# A minibinder on a nematode F-box associated domain

The surface this binder covers runs along a strand near the target's N-terminus and out over neighbouring strands and loops. The target is an F-box associated domain-containing protein from *Caenorhabditis remanei*. The 83-residue binder starts with one strand laid alongside the target's and a helix on either side.

Target sequence: MNSIESLFVGSQLSITLNDLLNMNCVELNLIGNPFTVSEMERILQHWAIGGFKRLKYLCLSVRGFNMEDVLGELTHTRMTEKREYKCNTVPPITFSDRLISRNDGVVASFQYDQRFGVVHFGVWPDSDGNVY

Starting binder: MEIKKRKISLEEYRKRREEYLEFYEKNKDKKIEDEMIIENPEKEVYEIGPVDENGNIVYYPFSLDAEKIKKEMQKILRKILGL

Here is the predicted structure of the unmutated complex.
């Protein structure tokens, strides 16, 4: 198993949903070959059941984005305050939209960047989700 | 055109990532024929991609051999991922 910590792919290179679900990166950026809303929902569901064991940050191109369709039946709330998320390799990201919760208490921020057509997803480092 | 793997700094990675995001935003309604992979195994950052005539890794649409470059970059990506 390759233990790539951080990967950025800027291209129309083909990474299938199954390939993505079997990756074990800490930070992953896939720009240029957009996922569908349905695929994005499956990616978030995979994370919610304990997948992506090392994942902290995900940036993906998404086609036809709709927040409610992507979130589906996942437990989520709206953020009431902006919070700065510190990544290892990319500049800090200000999250201000949604929090997704897992049953084990892990939370992640999730938002869509309309300008670039990408989602940002950041897993907070503790059950309280606030310390960097 | 040839494909190079080049070690870059974290600051260079951040700049290249931002440049690609800007490029993608401006060209998302076009076919993008250049491919770029940046990997950071254990904090050494490597950029992989096709080069221009000066040996610089580029991400602009250009080459008549874009399909060949895409196939080779796809092979490299699968190897990096162990897929």
């Amino acid at each position: 198993m390759n233990s790539i910590e951080s990967l950025f792919v800027g291209s129309q290179l083909s990474i299938t949903l199954n390939d993505l679900l079997n990756m074990n990166c800490v930070e992953l950026n896939l720009i240029g070959n957009p996922f569908t809303v349905s695929e994005m929902e499956r990616i978030l569901q995979h994370w919610a059941i304990g997948g992506f064991k090392r994942l902290k940050y995900l940036c993906l191109s998404v086609r036809g984005f709709n927040m409610e369709d992507v979130l589906g039946e996942l437990t989520h709330t709206r953020m009431t305050e902006k919070r700065e998320y510190k990544c290892n390799t990319v500049p800090p990201i200000t999250f201000s939209d949604r929090l997704i919760s897992r049953n084990d208490g892990v939370v992640a921020s999730f938002q869509y960047d309309q300008r670039f057509g990408v989602v940002h997803f950041g897993v907070w480092p503790d059950s309280d989700g606030n310390v960097y | 055109m040839e494909i190079k793997k080049r070690k870059i700094s974290l600051e260079e990675y951040r700049k290249r990532r931002e440049e690609y995001l800007e490029f993608y935003e401006k060209n998302k309604d076009k076919k993008i024929e250049d491919e770029m992979i940046i990997e950071n195994p254990e904090k050494e950052v490597y950029e992989i991609g096709p080069v221009d005539e000066n040996g610089n890794i580029v991400y602009y649409p250009f080459s008549l051999d874009a399909e060949k470059i895409k196939k080779e970059m796809q092979k490299i990506l699968r190897k990096i991922l162990g897929l």

Nothing here is measured: the structures are computed, and each effect comes from comparing predicted interfaces. Every mutant carries two changes and is judged against the parent, the best design so far. Its changes are dropped unless it becomes the new parent.

## The two helices and the strand between them

If we swap in L77I and I80H on the second helix, does the binder hold on any differently? Yes, it is predicted to lose some hold. L77 rests against target V9, L13 and I15, whereas isoleucine reaches only I15, perhaps because it branches closer to the backbone. H80 still meets target I4.

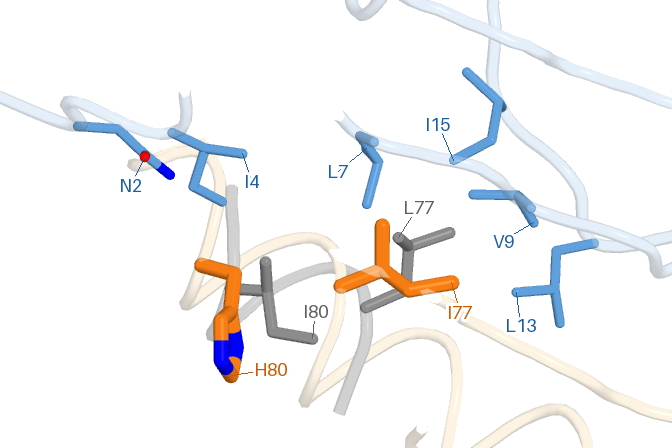
L77I and I80H near target I4, V9, L13 and I15, with old side chains gray, new ones orange and target residues blue. In every panel, a dashed line is a polar contact in that particular model; the description keeps to bonds found in a majority of the models.

What would you expect from M36S in the strand and L81K in the second helix? Expect far weaker binding. The mutant has no reliable placement on the target. In the parent, M36 lies against target F8, and L81 against I15 and M23. A small polar or charged side chain plausibly suits such greasy partners poorly, but either change could be responsible.

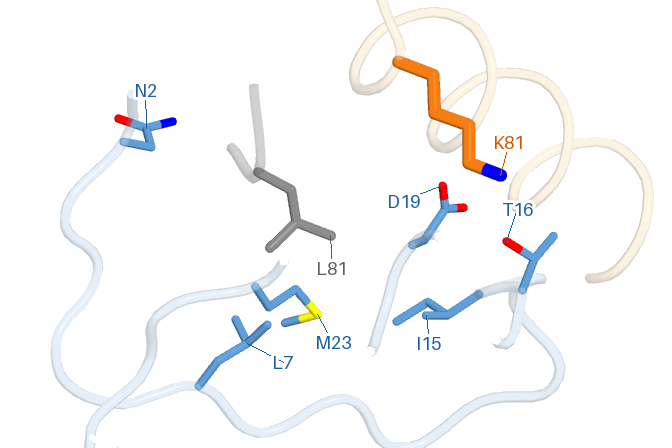
L81K laid onto the parent's pose, near target I15, D19 and M23.

Do N40H and L77I leave the target bound more firmly? No, less firmly, by prediction. N40 makes a backbone hydrogen bond to target S6, while histidine merely grazes I4. Isoleucine 77 again misses target L13. Both the strand pairing and the helix contact thin out, so the blame cannot be divided.

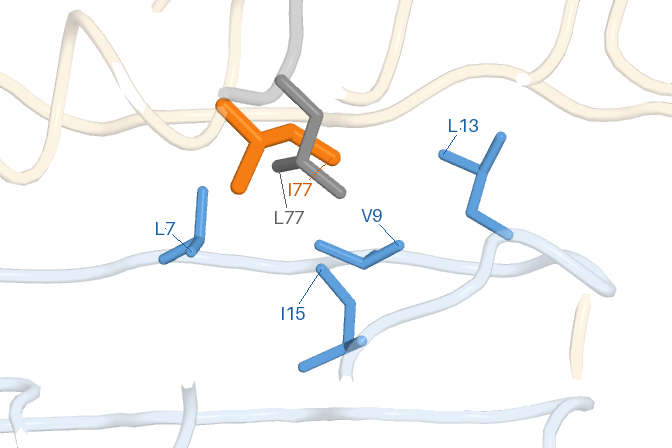
L77I among target L7, V9, L13 and I15.

Which way do Y13W and L21F, in the first helix, shift affinity? Neither way; it is likely unchanged. W13 keeps target F8 and T89, trading V90 for a hydrogen bond to the T89 backbone. F21 keeps target I31 and F116 and adds C59 and V118. There seems to be room for larger rings, with no net reward.

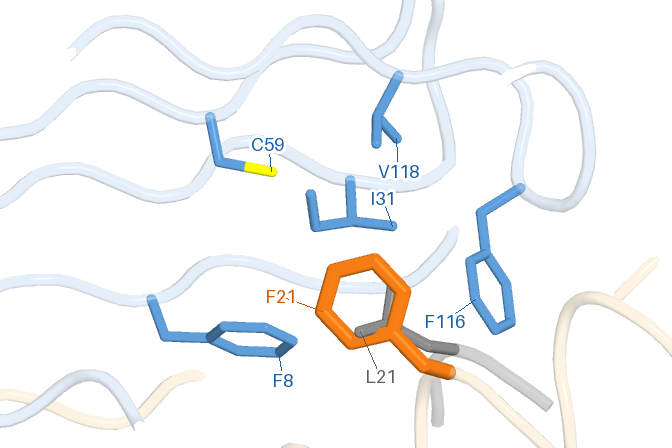
L21F beside target I31, C59, F116 and V118.

Would E18R and L77K, one in each helix, be worth keeping? No, predicted binding falls sharply, and the binder finds no dependable position. E18 only brushes target F116, while L77 sits among V9, L13 and I15. Lysine in that hydrophobic patch is the likelier culprit, though this pair cannot prove it.

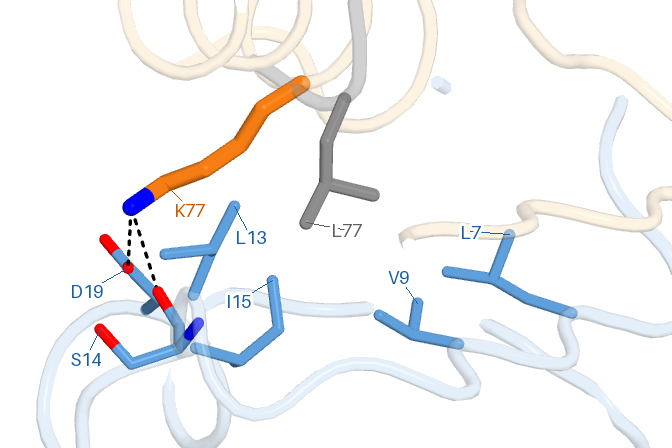
L77K with target V9, L13, I15 and D19.

## The loops flanking the binder's strand

Do E35L and P41K leave the binder better or worse off? Better, in the prediction, and this mutant becomes the parent. E35 touches target S11 and L13; leucine keeps only L13, a natural hydrophobic partner. K41 just reaches target S3, and binder N40 gains a backbone hydrogen bond to target E5. Unlike proline, lysine has a backbone NH and may let the strand pair further, but neither change is tested alone.

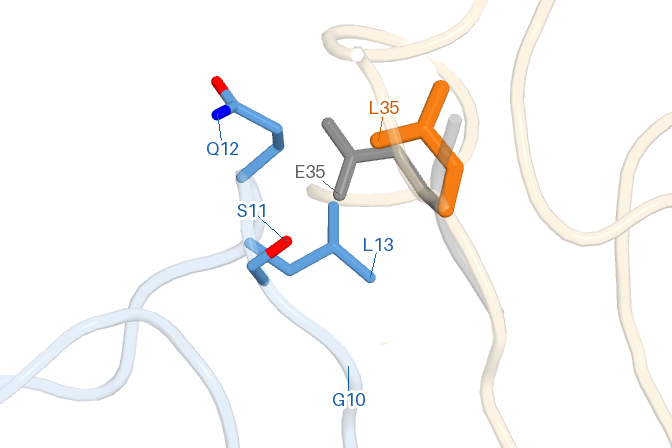
E35L beside target G10, S11, Q12 and L13.

If we add E33A and E42D, does the hold differ? Yes, it is predicted to improve, and both changes pass into a new parent. Neither new residue makes steady contact with the target, so the effect looks indirect. The strand appears to slip by one position: L35 replaces M36 as the backbone partner of target G10. Binder D34 also gains a hydrogen bond to the target's Q12 backbone.

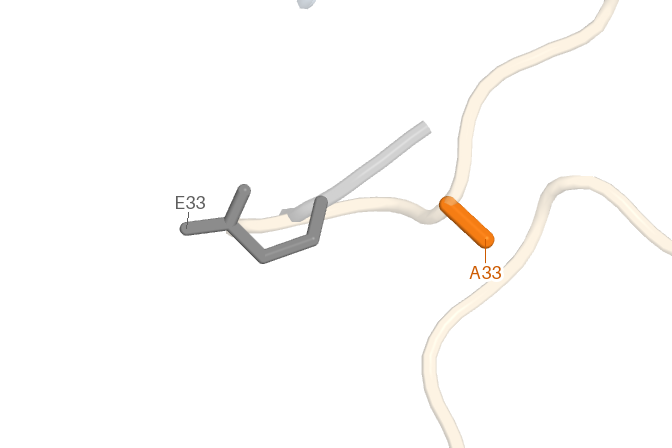
E33A, with the old binder laid onto the new pose and no target residue close enough to draw.

## The face of the first helix

What would you expect from R14L with Y24L? Much weaker binding, most likely. R14 hydrogen-bonds to the backbone of target N88; leucine touches T89 and V90 but cannot supply that bond. Y24 spreads over target S11, I31 and G32, where the smaller leucine makes only glancing contact. Both losses may count.

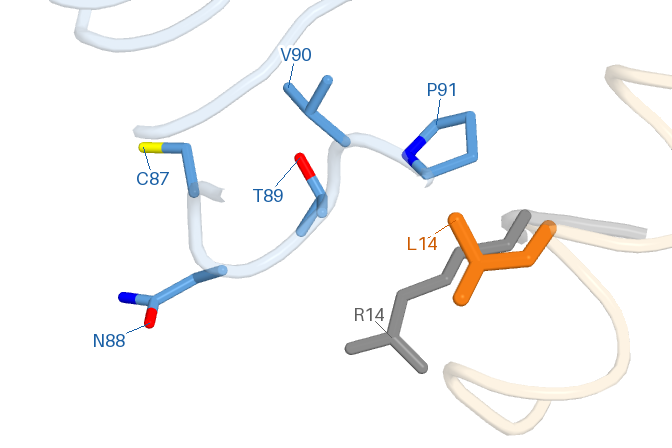
R14L against the target loop from C87 to P91.

Is the target held more firmly with R17Y and Y24L? No, the computed hold is looser. R17 hydrogen-bonds to target N29 and Y57. Tyrosine keeps only the Y57 bond and gives up F8, though it gains I31 and P91. L24 retains just target I31. Y24L appears in both of these weaker mutants, which casts suspicion on it without isolating it.

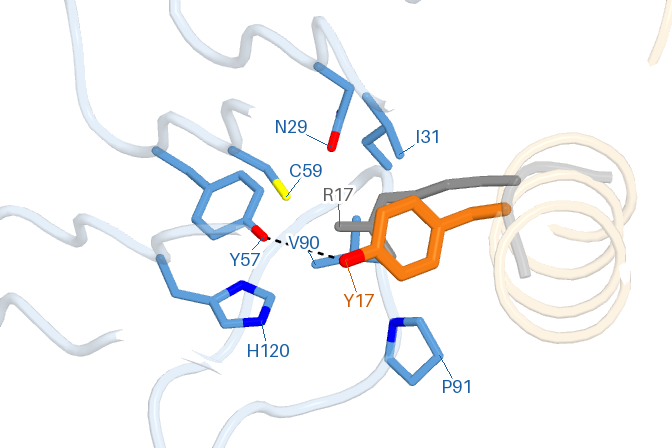
R17Y among target N29, I31, Y57, V90 and P91.

In which direction do E22A and Y24F move affinity? Neither; the prediction is about level. Alanine gives up the salt bridge from E22 to target R115, and F24 keeps only target G32. This suggests that the salt bridge and the tyrosine hydroxyl are dispensable, and that a ring serves position 24 better than leucine does.

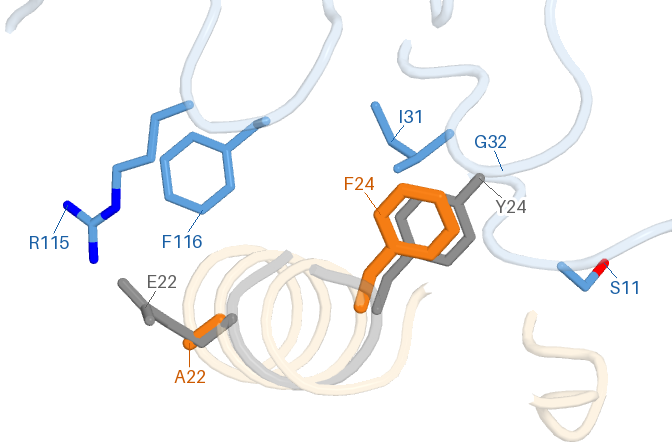
Y24F and E22A near target I31, G32, R115 and F116.

## Where the first helix and the loops meet the target

Are E18R and L35M worth adopting? No, modelled binding declines. R18 loses the contact E18 has with target P91. M35 turns to target L13, leaving F8 and handing the G10 backbone bond back to binder M36, while D34 loses its bonds to the target's Q12 and L13 backbone. The strand seems to slip back, which may explain the decline.

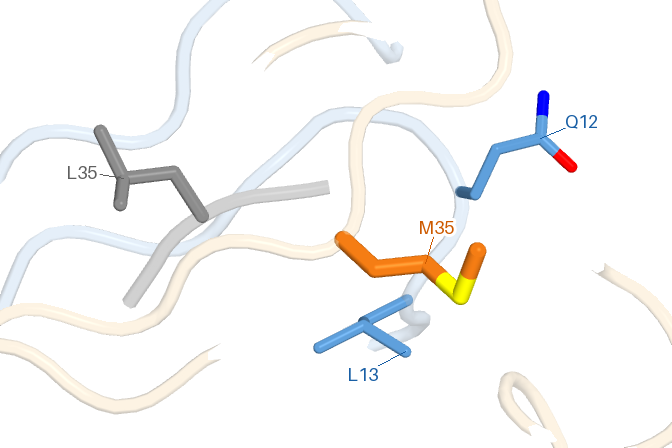
L35M near target Q12 and L13, with the old binder laid onto the new pose.

Do L21Y and K41S make for better or worse binding? Worse, as computed. Y21 touches the same target residues as leucine, I31 and F116. S41, however, loses the backbone hydrogen bond that K41 makes to target S3. Serine could in principle form that bond, so a loosened strand end is only a tentative explanation.

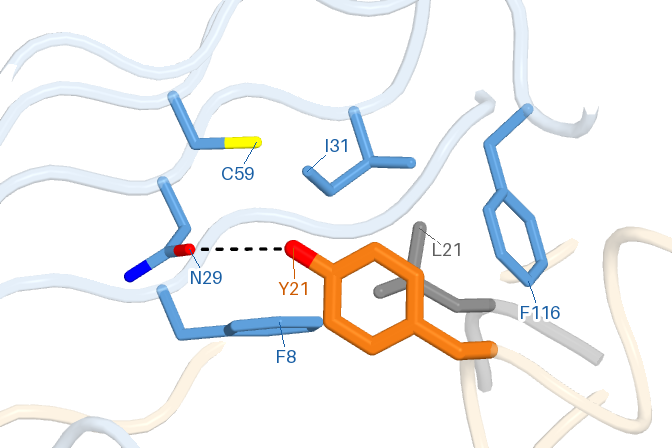
L21Y beside target F8, I31 and F116.

With L10K and E22V swapped in, does the binder hold on any differently? Not really, according to the prediction. K10 only skims target N88, which leucine rests against. V22 keeps target F116 without the R115 salt bridge. For a second time, that charge pair goes at no evident cost.

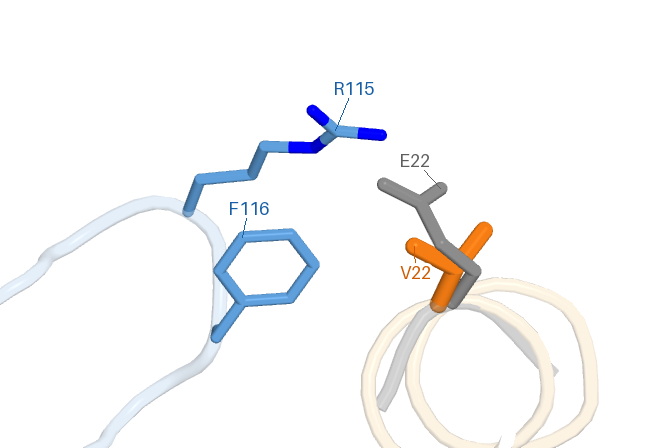
E22V next to target R115 and F116.

What should come of M36V and I38Q in the strand? Expect roughly unchanged binding. Methionine and valine alike only graze target L7, F8 and L13. Glutamine loosens the contact I38 has with target I4 and L7. In this parent, neither side chain seems to bear much load.

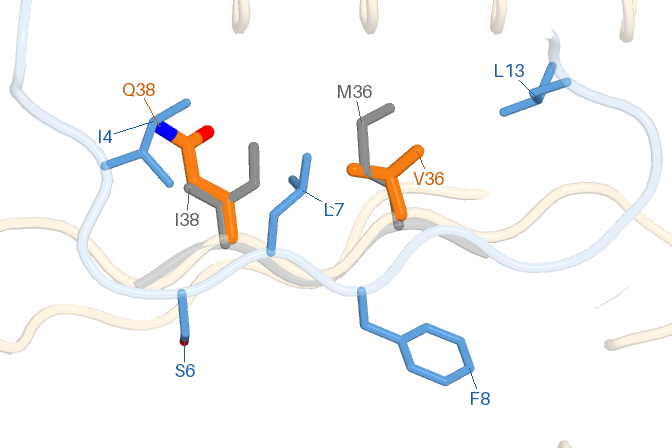
I38Q and M36V along target I4, S6, L7, F8 and L13.

Do Y20E and L35E bind the target more firmly than the parent does? No, less firmly in the model. Y20 covers target F8, G10 and I31; glutamate keeps F8 and a hydrogen bond to the S11 backbone but lacks the ring's breadth. E35, like M35, moves to target L13 and cedes the G10 bond to binder M36. Either loss could matter.

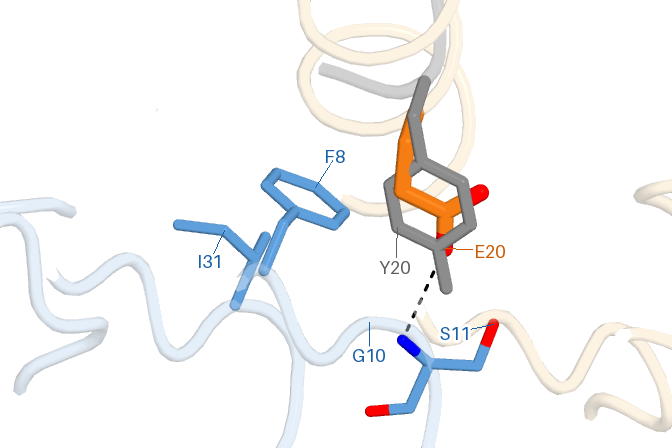
Y20E with target F8, G10, S11 and I31.

Which way does affinity go with L21F and M73F? Downward, in all likelihood. F21 again adds target C59 and V118, and F73 meets target L13 just as methionine does. These contacts do not explain the drop, although binder L10 and E18 lose touch with target N88 and P91. L21F was tolerated earlier, but with a different partner and parent.

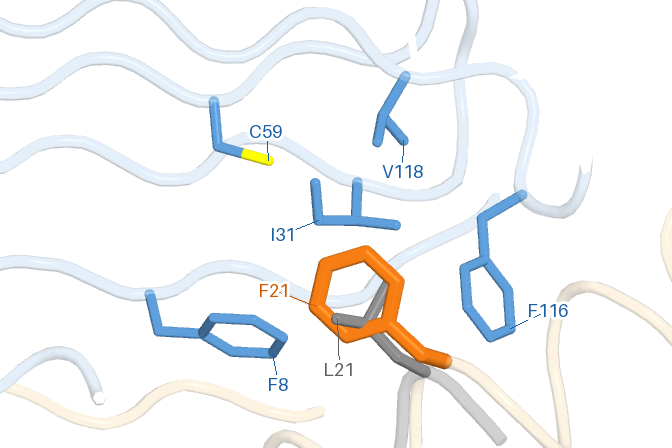
L21F among target F8, I31, C59, F116 and V118.

## The ends of the strand and the second helix

Would I32P and D34G be worth keeping? Not especially; predicted binding hardly moves. Position 32 stays at the fringe. Glycine loses D34's hydrogen bonds to the backbone of target S11, Q12 and L13, but pairs its own backbone with G10, and binder M36 pairs with target F8. The loop apparently has more than one workable arrangement.

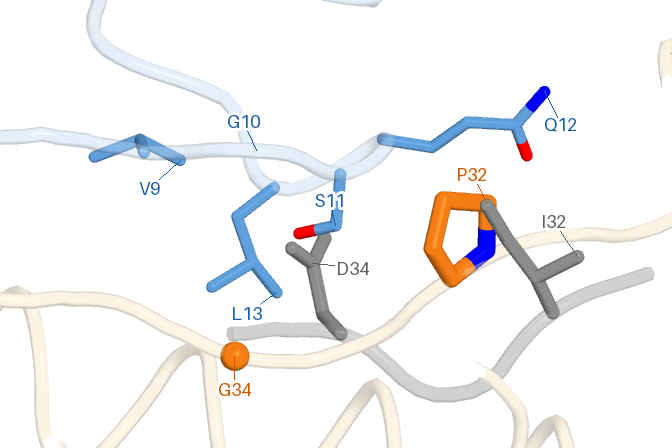
D34G and I32P beside the target stretch from V9 to L13.

Does the pair L35E and K41P bind better or worse? Worse, by prediction. E35 loses leucine's contact with target F8 and its backbone bond to G10, and P41 lets go of target S3. Restoring these two starting residues appears to loosen the strand at both ends.

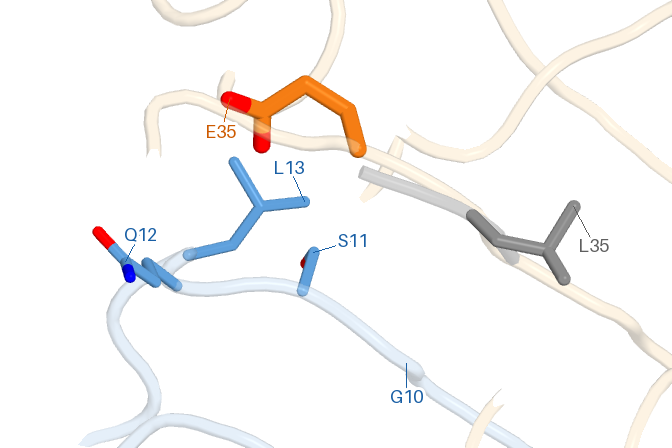
L35E near target G10, S11, Q12 and L13, with the old binder laid onto the new pose.

If we swap in E25Q and L77E, is the hold any different? Not really; it is computed to be about the same. Q25 keeps target R115 and F116. E77 leaves target L7 and V9 but touches L13 and I15, while binder L81 picks up L7. That may compensate, and it shows that a charge at 77 is not always costly.

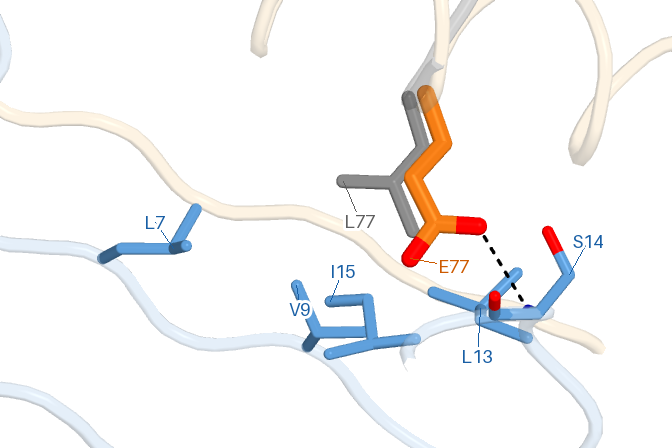
L77E among target L7, V9, L13 and I15.

## The whole interface

The best design carries E33A, E35L, P41K and E42D. It is predicted to bind far better than the start, with a confidently modelled interface.

Its sequence: MEIKKRKISLEEYRKRREEYLEFYEKNKDKKIADLMIIENKDKEVYEIGPVDENGNIVYYPFSLDAEKIKKEMQKILRKILGL

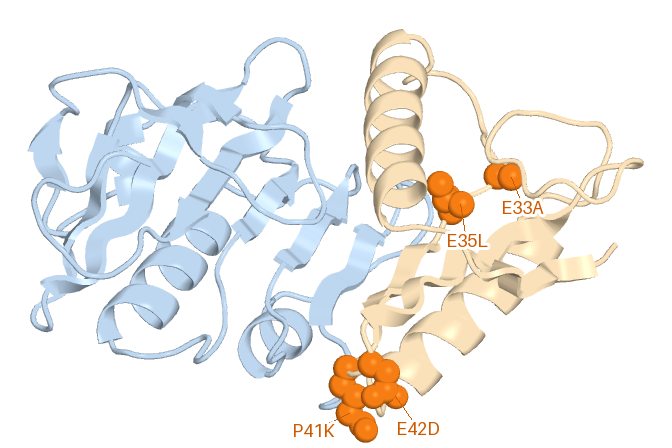
The final complex, with the target pale blue, the binder pale orange and side chains that differ from the start as orange spheres.

The predictions favor a long backbone pairing with the target's N-terminal stretch: binder L35 with G10, I37 with F8, E39 with E5 and S6, and K41 with S3. Both gains come from the loops flanking this strand. Keep leucine at 35 and lysine at 41, together with A33 and D42. Mutants with methionine or glutamate at 35, or serine or proline at 41, fare worse.

On the first helix, they favor arginines at 14 and 17 to hydrogen-bond with target N88, N29 and Y57, and aromatic rings at 20 and 24 near target G10 to G32. Leucine suffices at 21, facing target I31 and F116, and extra bulk brings no gain. Positions 10, 22 and 25 look permissive.

On the second helix, they favor keeping leucines at 77 and 81 against the hydrophobic patch around target I15. Avoid lysine at either site and isoleucine at 77, although glutamate there is tolerated in one mutant. Because every change is tested with a partner, each single-position preference remains an inference.